# Editing a minibinder against a Spo0E-like protein

An aspartate on a helix of the Spo0E-like sporulation regulatory protein from Sediminibacillus albus formed the polar hub of the site where a 94-residue minibinder was modelled. All structures and binding outcomes here were computed, and none was measured.

Target sequence: MVCVYMNNQAEIGLLTERISNKRKELYLLADAKGLASREVLQCSKELDKLIFLLQRIKYQLKEKQE

Starting binder: GGKTASEFVYEIAEEAKKKGEPFSAKNLEKAVEAYEEYIKKQPGVPPELLKKVKEAKKAVKELAKNPTKETIKKAIDILSDVGSLAVVVILALQ

Structure prediction before any mutation:
């Protein structure tokens, strides 16, 4: 089963990379379109969801390790 | 579903734009305060997230009161885990 190695640590790594790329996109959009643009809002919403998800995964792992 | 911190920042930025006013650290403080009130009422909020939002509120208040390299860096570091648009705002205020 190819997907069995997609554990929580690998998920954190992939999510961290996605966050980094999306943050770079956000800064470019904000520079080009301004803070009050629909493009910046949509990009920042997507980025915040990824950040929230990463923190939830990390918090859940911390609770299991006690 | 629910709102993220960036939506609160965006709403305050949009209001300032409609009034012809520059966005400010005080407006950012209002956005973070509004977000804190919102997440307090949401079910299943991780305690660590609420703690970070409270720290972000303090960091933005310090930034608004005394914008130094230290208060700016502290606000950016904390907000990087809370609201991505808030970080963009702080960088733009430089």
């Amino acid at each position: 089963m190819v997907c069995v190695y997609m554990n929580n640590q690998a998920e954190i790594g992939l999510l961290t990379e996605r966050i980094s790329n999306k943050r770079k996109e956000l800064y470019l959009l904000a520079d080009a379109k301004g803070l009050a643009s629909r493009e910046v809002l949509q990009c920042s919403k997507e980025l915040d969801k990824l950040i929230f998800l990463l923190q939830r995964i990390k918090y859940q792992l911390k609770e299991k390790q006690e | 579903g629910g709102k993220t911190a960036s939506e609160f920042v965006y709403e305050i930025a949009e209001e300032a734009k409609k009034k012809g006013e520059p966005f400010s650290a005080k407006n950012l403080e209002k956005a973070v305060e509004a977000y804190e009130e919102y997440i307090k009422k949401q079910p299943g909020v991780p305690p660590e997230l609420l703690k970070k939002v409270k720290e972000a509120k303090k960091a933005v208040k310090e930034l608004a009161k005394n914008p130094t390299k230290e208060t700016i860096k502290k606000a950016i570091d904390i907000l990087s885990d809370v609201g991505s648009l808030a970080v963009v705002v702080i960088l733009a205020l430089q």

That aspartate, Asp48, hydrogen-bonded with binder Thr4, Ser6 and Ser84, while the binder's fifth helix lay against target Leu26, Tyr27 and Leu35. Each trial was compared with the reference, the best design up to that point.

## Trial 1: Tyr10Val/Lys52Tyr

Binder Tyr10, on helix 1, rested against target Ala36, Ser37 and Leu41, and binder Lys52, on helix 3, grazed target Gln55. For the Tyr10Val/Lys52Tyr variant, predicted binding deteriorated. No reliable pose emerged. Valine may have been too small to replace the ring, though either edit could have been responsible.

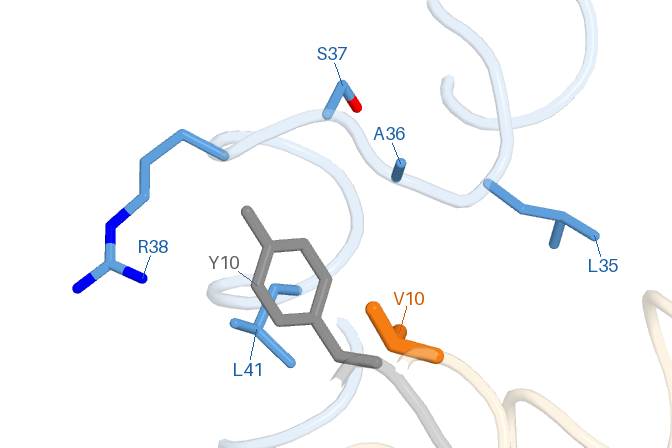
Tyr10Val beside target Ala36, Ser37 and Leu41, with the old side chain gray, the new one orange and target residues blue. Each close-up shows one of several predicted models, with close polar atoms joined by dashes; a bond that most other predictions lack is treated as absent in the text.

## Trial 2: Ser6Gln/Glu7Arg

On binder helix 1, Ser6 touched target Ser44 and hydrogen-bonded to Asp48, while Glu7 formed a salt bridge with target Lys45. With Ser6Gln/Glu7Arg, expected binding went down. The binder could not be placed with confidence. Glutamine may have crowded the aspartate, or arginine repelled the lysine.

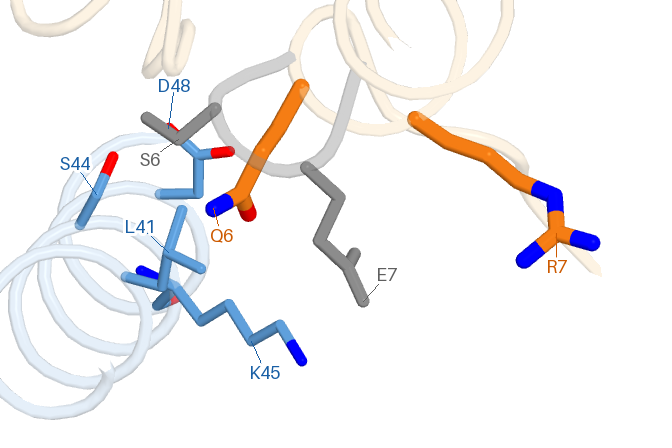
Ser6Gln/Glu7Arg with target Ser44, Lys45 and Asp48.

## Trial 3: Ala92Gln

Binder Ala92, on helix 5, had no consistent target contact. The computed effect of Ala92Gln was favorable, and the variant became the reference. Glutamine brushed target Ala30 and Leu35, and elsewhere binder Glu48 gained a salt bridge to target Lys62. The longer side chain may have extended the interface or shifted the binder's seating.

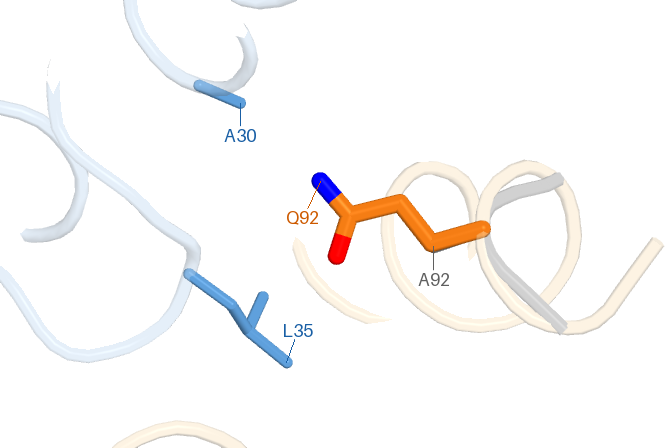
Ala92Gln with target Ala30 and Leu35.

## Trial 4: Thr4Arg/Gln92Phe

Binder Thr4, in the opening loop, hydrogen-bonded to target Asp48 and leaned on Phe52; binder Gln92 skimmed target Ala30 and Leu35. Thr4Arg/Gln92Phe greatly weakened the predicted interaction. No dependable pose remained. Arginine may have fitted poorly in threonine's place, but its effect was not separated from phenylalanine's.

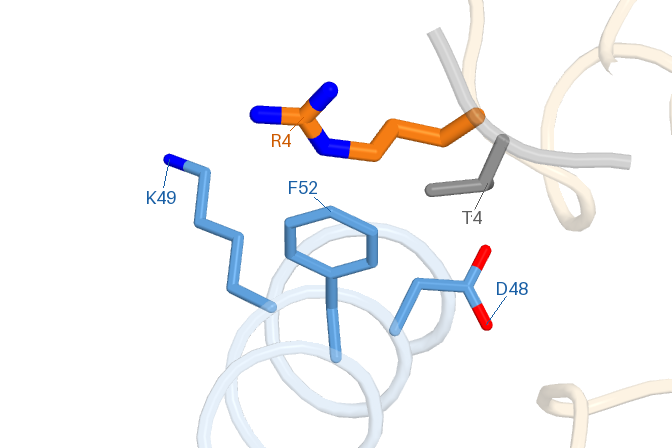
Thr4Arg with target Asp48, Lys49 and Phe52.

## Trial 5: Glu7Lys/Lys17Arg

Binder Glu7 paired with target Lys45, and Lys17, farther along helix 1, touched target Ala36. For the Glu7Lys/Lys17Arg variant, modelled binding declined. Lys7 found no lasting partner, and Arg17 only grazed Ala36. Replacing a salt bridge with like charges was a plausible cause.

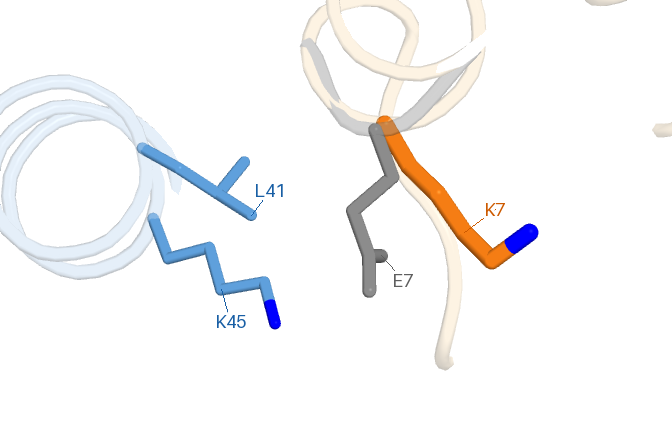
Glu7Lys with target Leu41 and Lys45.

## Trial 6: Lys17Arg/Gln92Ala

Binder Lys17 lay against target Ala36, and binder Gln92 lightly met target Ala30 and Leu35. When Lys17Arg/Gln92Ala was made, predicted binding fell. Neither new residue held a contact, and binder Glu48 came away from target Tyr59. Undoing the earlier glutamine gain probably contributed, though arginine may have too.

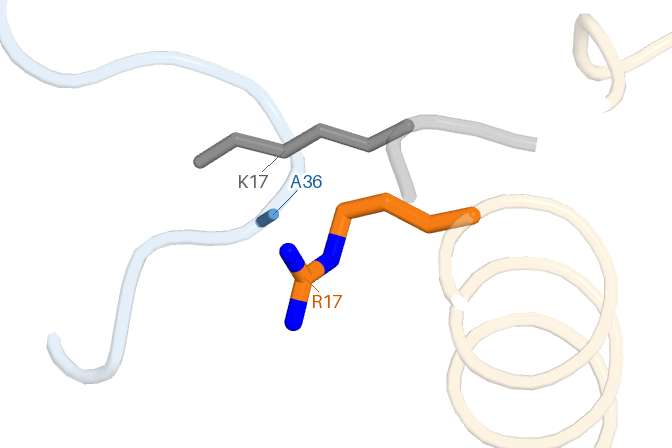
Lys17Arg with target Ala36.

## Trial 7: Thr4Lys

Binder Thr4 hydrogen-bonded to target Asp48 and touched Phe52. The modelled effect of Thr4Lys was unfavorable. Lysine lay against target Asp48 and Lys49, without the hydrogen bond or the Phe52 contact. A short hydroxyl side chain apparently suited this spot better than a long cation, whose attraction to Asp48 could have been offset by Lys49.

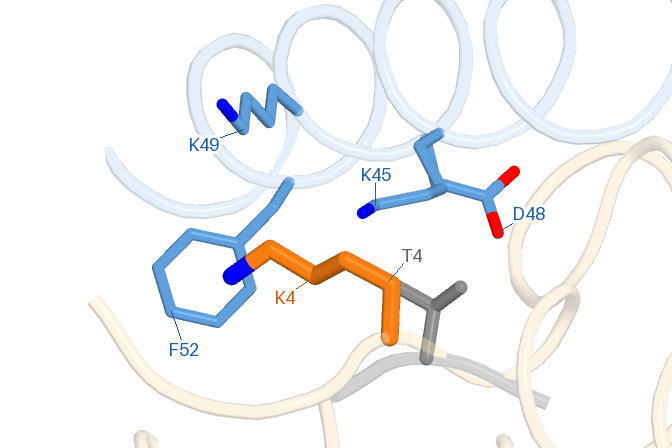
Thr4Lys with target Asp48, Lys49 and Phe52.

## Trial 8: Tyr35His/Leu85Gly

Binder Tyr35, on helix 2, just reached target Phe52, and binder Leu85, on helix 5, pressed against target Leu35. Tyr35His/Leu85Gly sharply weakened the computed interaction. The pose became uncertain. Glycine removes a nonpolar side chain and tends to loosen helices, making it the likelier, though unproven, cause.

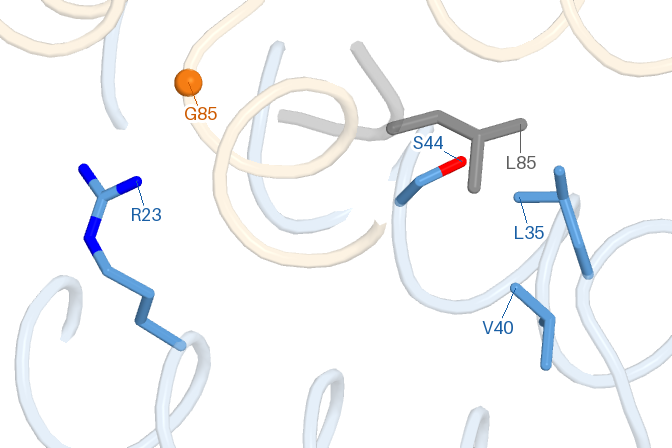
Leu85Gly, laid onto the earlier design's pose, with target Leu35, Val40 and Ser44.

## Trial 9: Glu7Asp/Lys52Phe

Binder Glu7 bridged to target Lys45, while binder Lys52 made glancing contact with target Gln55. For the Glu7Asp/Lys52Phe variant, expected binding deteriorated severely. There was no trustworthy pose to inspect. Aspartate kept the charge but may have lacked the reach, and phenylalanine may have suited a polar edge poorly.

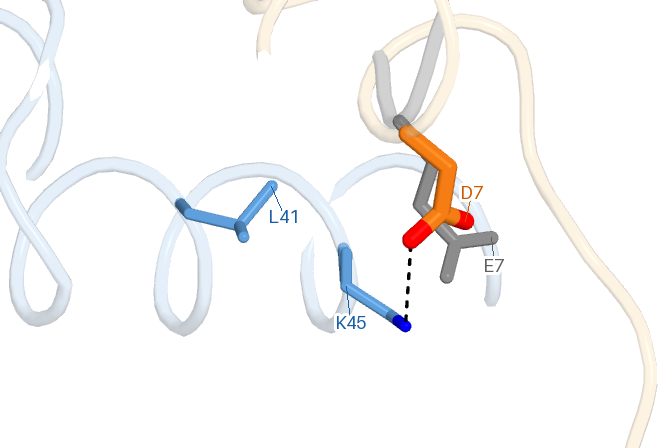
Glu7Asp with target Leu41 and Lys45.

## Trial 10: Val82Pro

Binder Val82, on helix 4, lightly touched target Phe52. With Val82Pro, predicted binding dropped steeply. No convincing complex emerged. Proline lacks the backbone hydrogen that helices use for bonding, so it probably distorted the segment leading to binder Ser84.

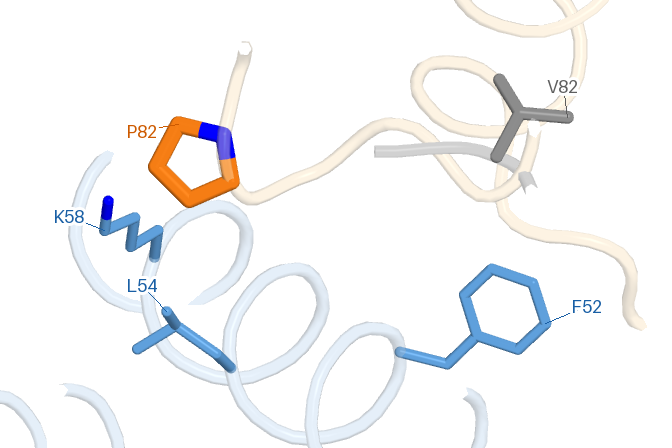
Val82Pro, laid onto the earlier design's pose, with target Phe52, Leu54 and Lys58.

## Trial 11: Asp81Ala

Binder Asp81, on helix 4, hydrogen-bonded through its backbone to target Gln55. The predicted effect of Asp81Ala was favorable, and the edit was carried forward. The backbone bond survived, although binder Glu48 lost its contacts with target Tyr59 and Lys62. The contacts did not explain the gain; alanine may have stabilized the helix or removed a poorly accommodated charge.

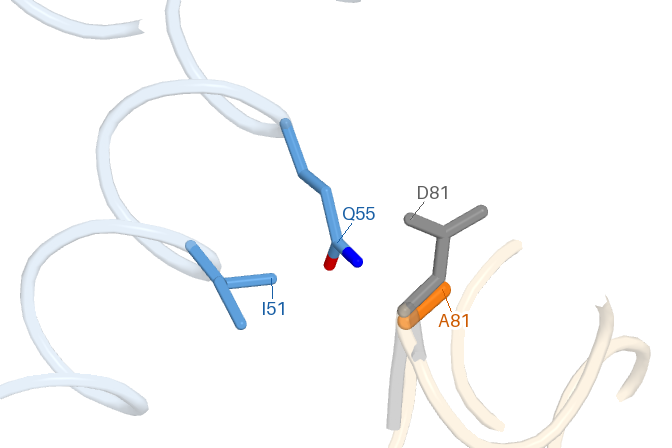
Asp81Ala with target Ile51 and Gln55.

## Trial 12: Leu85Phe

Binder Leu85 sat against target Leu35. Leu85Phe weakened the modelled interaction. Phenylalanine made no stable contact, and binder Lys17, Ser84 and Val88 lost their respective contacts with target Ala36, Ser44 and Leu26. Binder Ala5 and Ser6 gained contacts along the target helix, suggesting that the bulky ring tilted the binder.

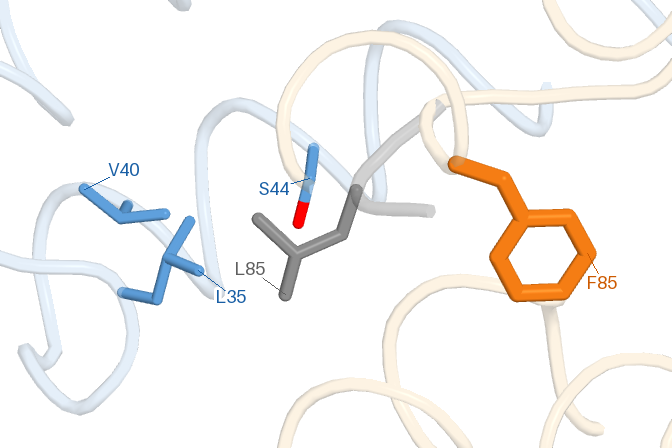
Leu85Phe with target Leu35, Val40 and Ser44.

## Trial 13: Tyr10Phe/Phe23Met

Binder Tyr10 covered target Ala36, Ser37 and Leu41, and Phe23, in a binder loop, met target Leu35. For the Tyr10Phe/Phe23Met variant, computed binding improved, making it the reference. Both new residues kept the same partners, so the contacts left the gain unexplained. Flexible methionine may have fitted Leu35 better, but neither edit was tested alone.

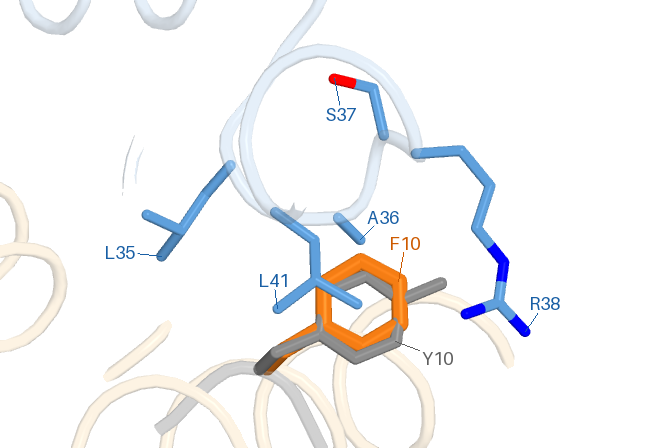
Tyr10Phe with target Ala36, Ser37 and Leu41.

## Trial 14: Phe10Asn/Ser84Val

Binder Phe10 lay over target Ala36, Ser37 and Leu41. Binder Ser84, on helix 5, touched target Leu47 and hydrogen-bonded to Asp48 and the Ser44 backbone. Once Phe10Asn/Ser84Val was made, expected binding fell sharply. The binder's placement was unresolved. Losing the aromatic surface, the serine hydroxyl or both could have been the reason.

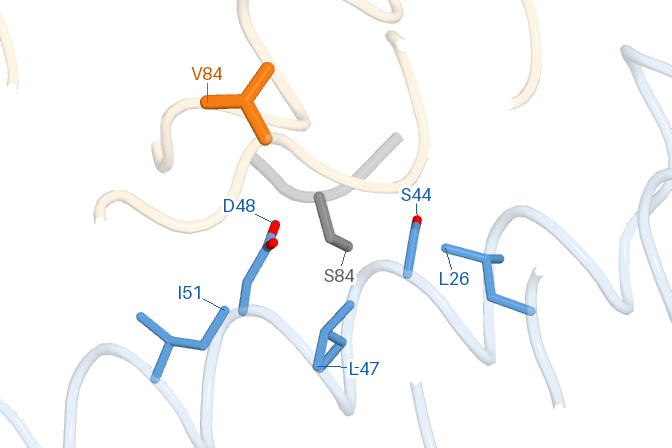
Ser84Val with target Ser44, Leu47 and Asp48.

## Trial 15: Phe10Tyr/Val89Ala

Binder Phe10 contacted target Ala36, Ser37 and Leu41, and binder Val89, on helix 5, contacted target Leu35. The computed effect of Phe10Tyr/Val89Ala was favorable, and both edits entered the reference. The restored tyrosine also reached target Arg38, Ala89 still met Leu35, and binder Leu85 gained contact with target Ser44. The smaller alanine may have let helix 5 settle closer, although its share of the gain was not isolated.

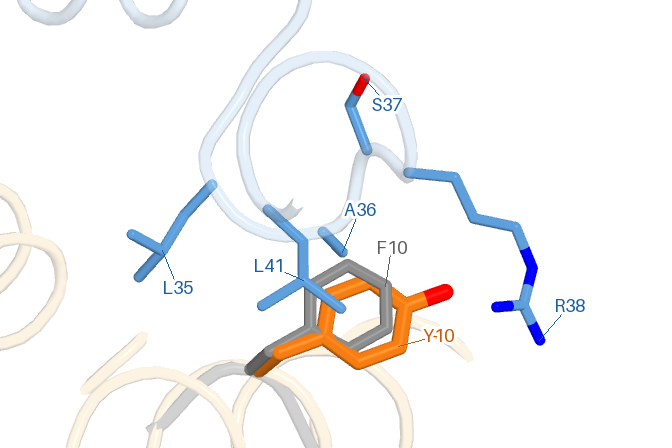
Phe10Tyr with target Ala36, Ser37, Arg38 and Leu41.

## Trial 16: Lys17Glu

Binder Lys17 rested on target Ala36. Lys17Glu left the predicted interaction essentially alone, and the reference stood. Glutamate kept the contact, which suggested that charge mattered little there.

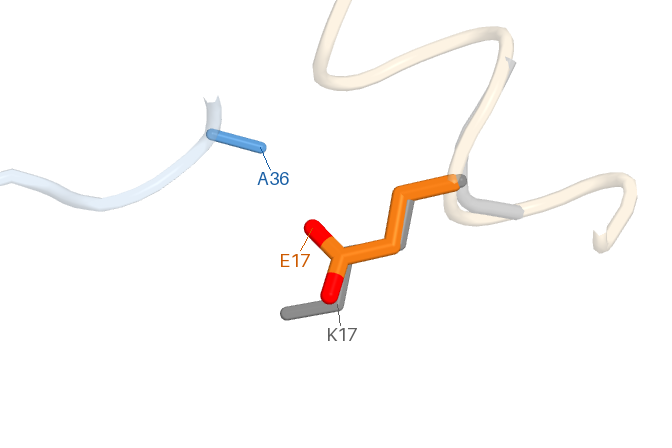
Lys17Glu with target Ala36.

## Trial 17: Asp77Ser

Binder Asp77, on helix 4, had no persistent target contact. For the Asp77Ser variant, modelled binding remained about the same, and the edit was not kept. Serine also found no partner, consistent with a position outside the interface.

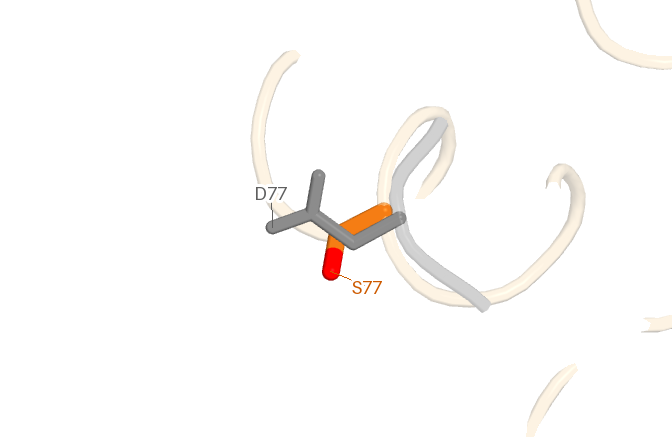
Asp77Ser, with no target residue close enough to be drawn.

## The resulting design and the target's preferences

The best design came from trial 15 and differed from the start by Phe23Met/Asp81Ala/Val89Ala/Ala92Gln. Its predicted binding was far better than the starting design's, and its interface was modelled with confidence.

Final binder: GGKTASEFVYEIAEEAKKKGEPMSAKNLEKAVEAYEEYIKKQPGVPPELLKKVKEAKKAVKELAKNPTKETIKKAIDILSAVGSLAVVAILQLQ

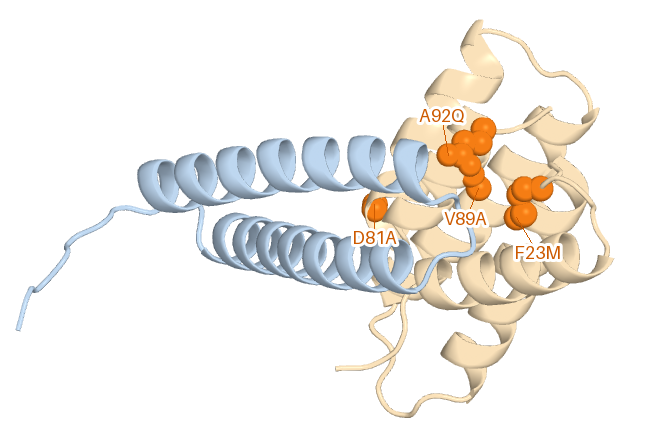
The final complex, with the target pale blue, the binder pale orange and side chains that differ from the start as orange spheres.

Around target Asp48, the predictions favored keeping small hydroxyl residues at binder positions 4, 6 and 84, with glutamate at 7 facing target Lys45. Of these, only position 4 was edited alone. They also favored an aromatic ring at binder position 10, over target Ala36, Ser37 and Leu41.

Around target Leu35, the preferred binder combination was methionine at 23, leucine at 85, alanine at 89 and glutamine at 92, with the unedited Val88 also reaching target Leu26 and Tyr27. At binder position 81, where the backbone made the contact, alanine was preferred to aspartate.

The predictions argued against lysine at binder position 4, proline at 82 and phenylalanine at 85. On the weaker evidence of paired edits, they also discouraged a positive or shortened side chain at 7, glycine at 85, and removal of the ring at 10 or the hydroxyls facing target Asp48.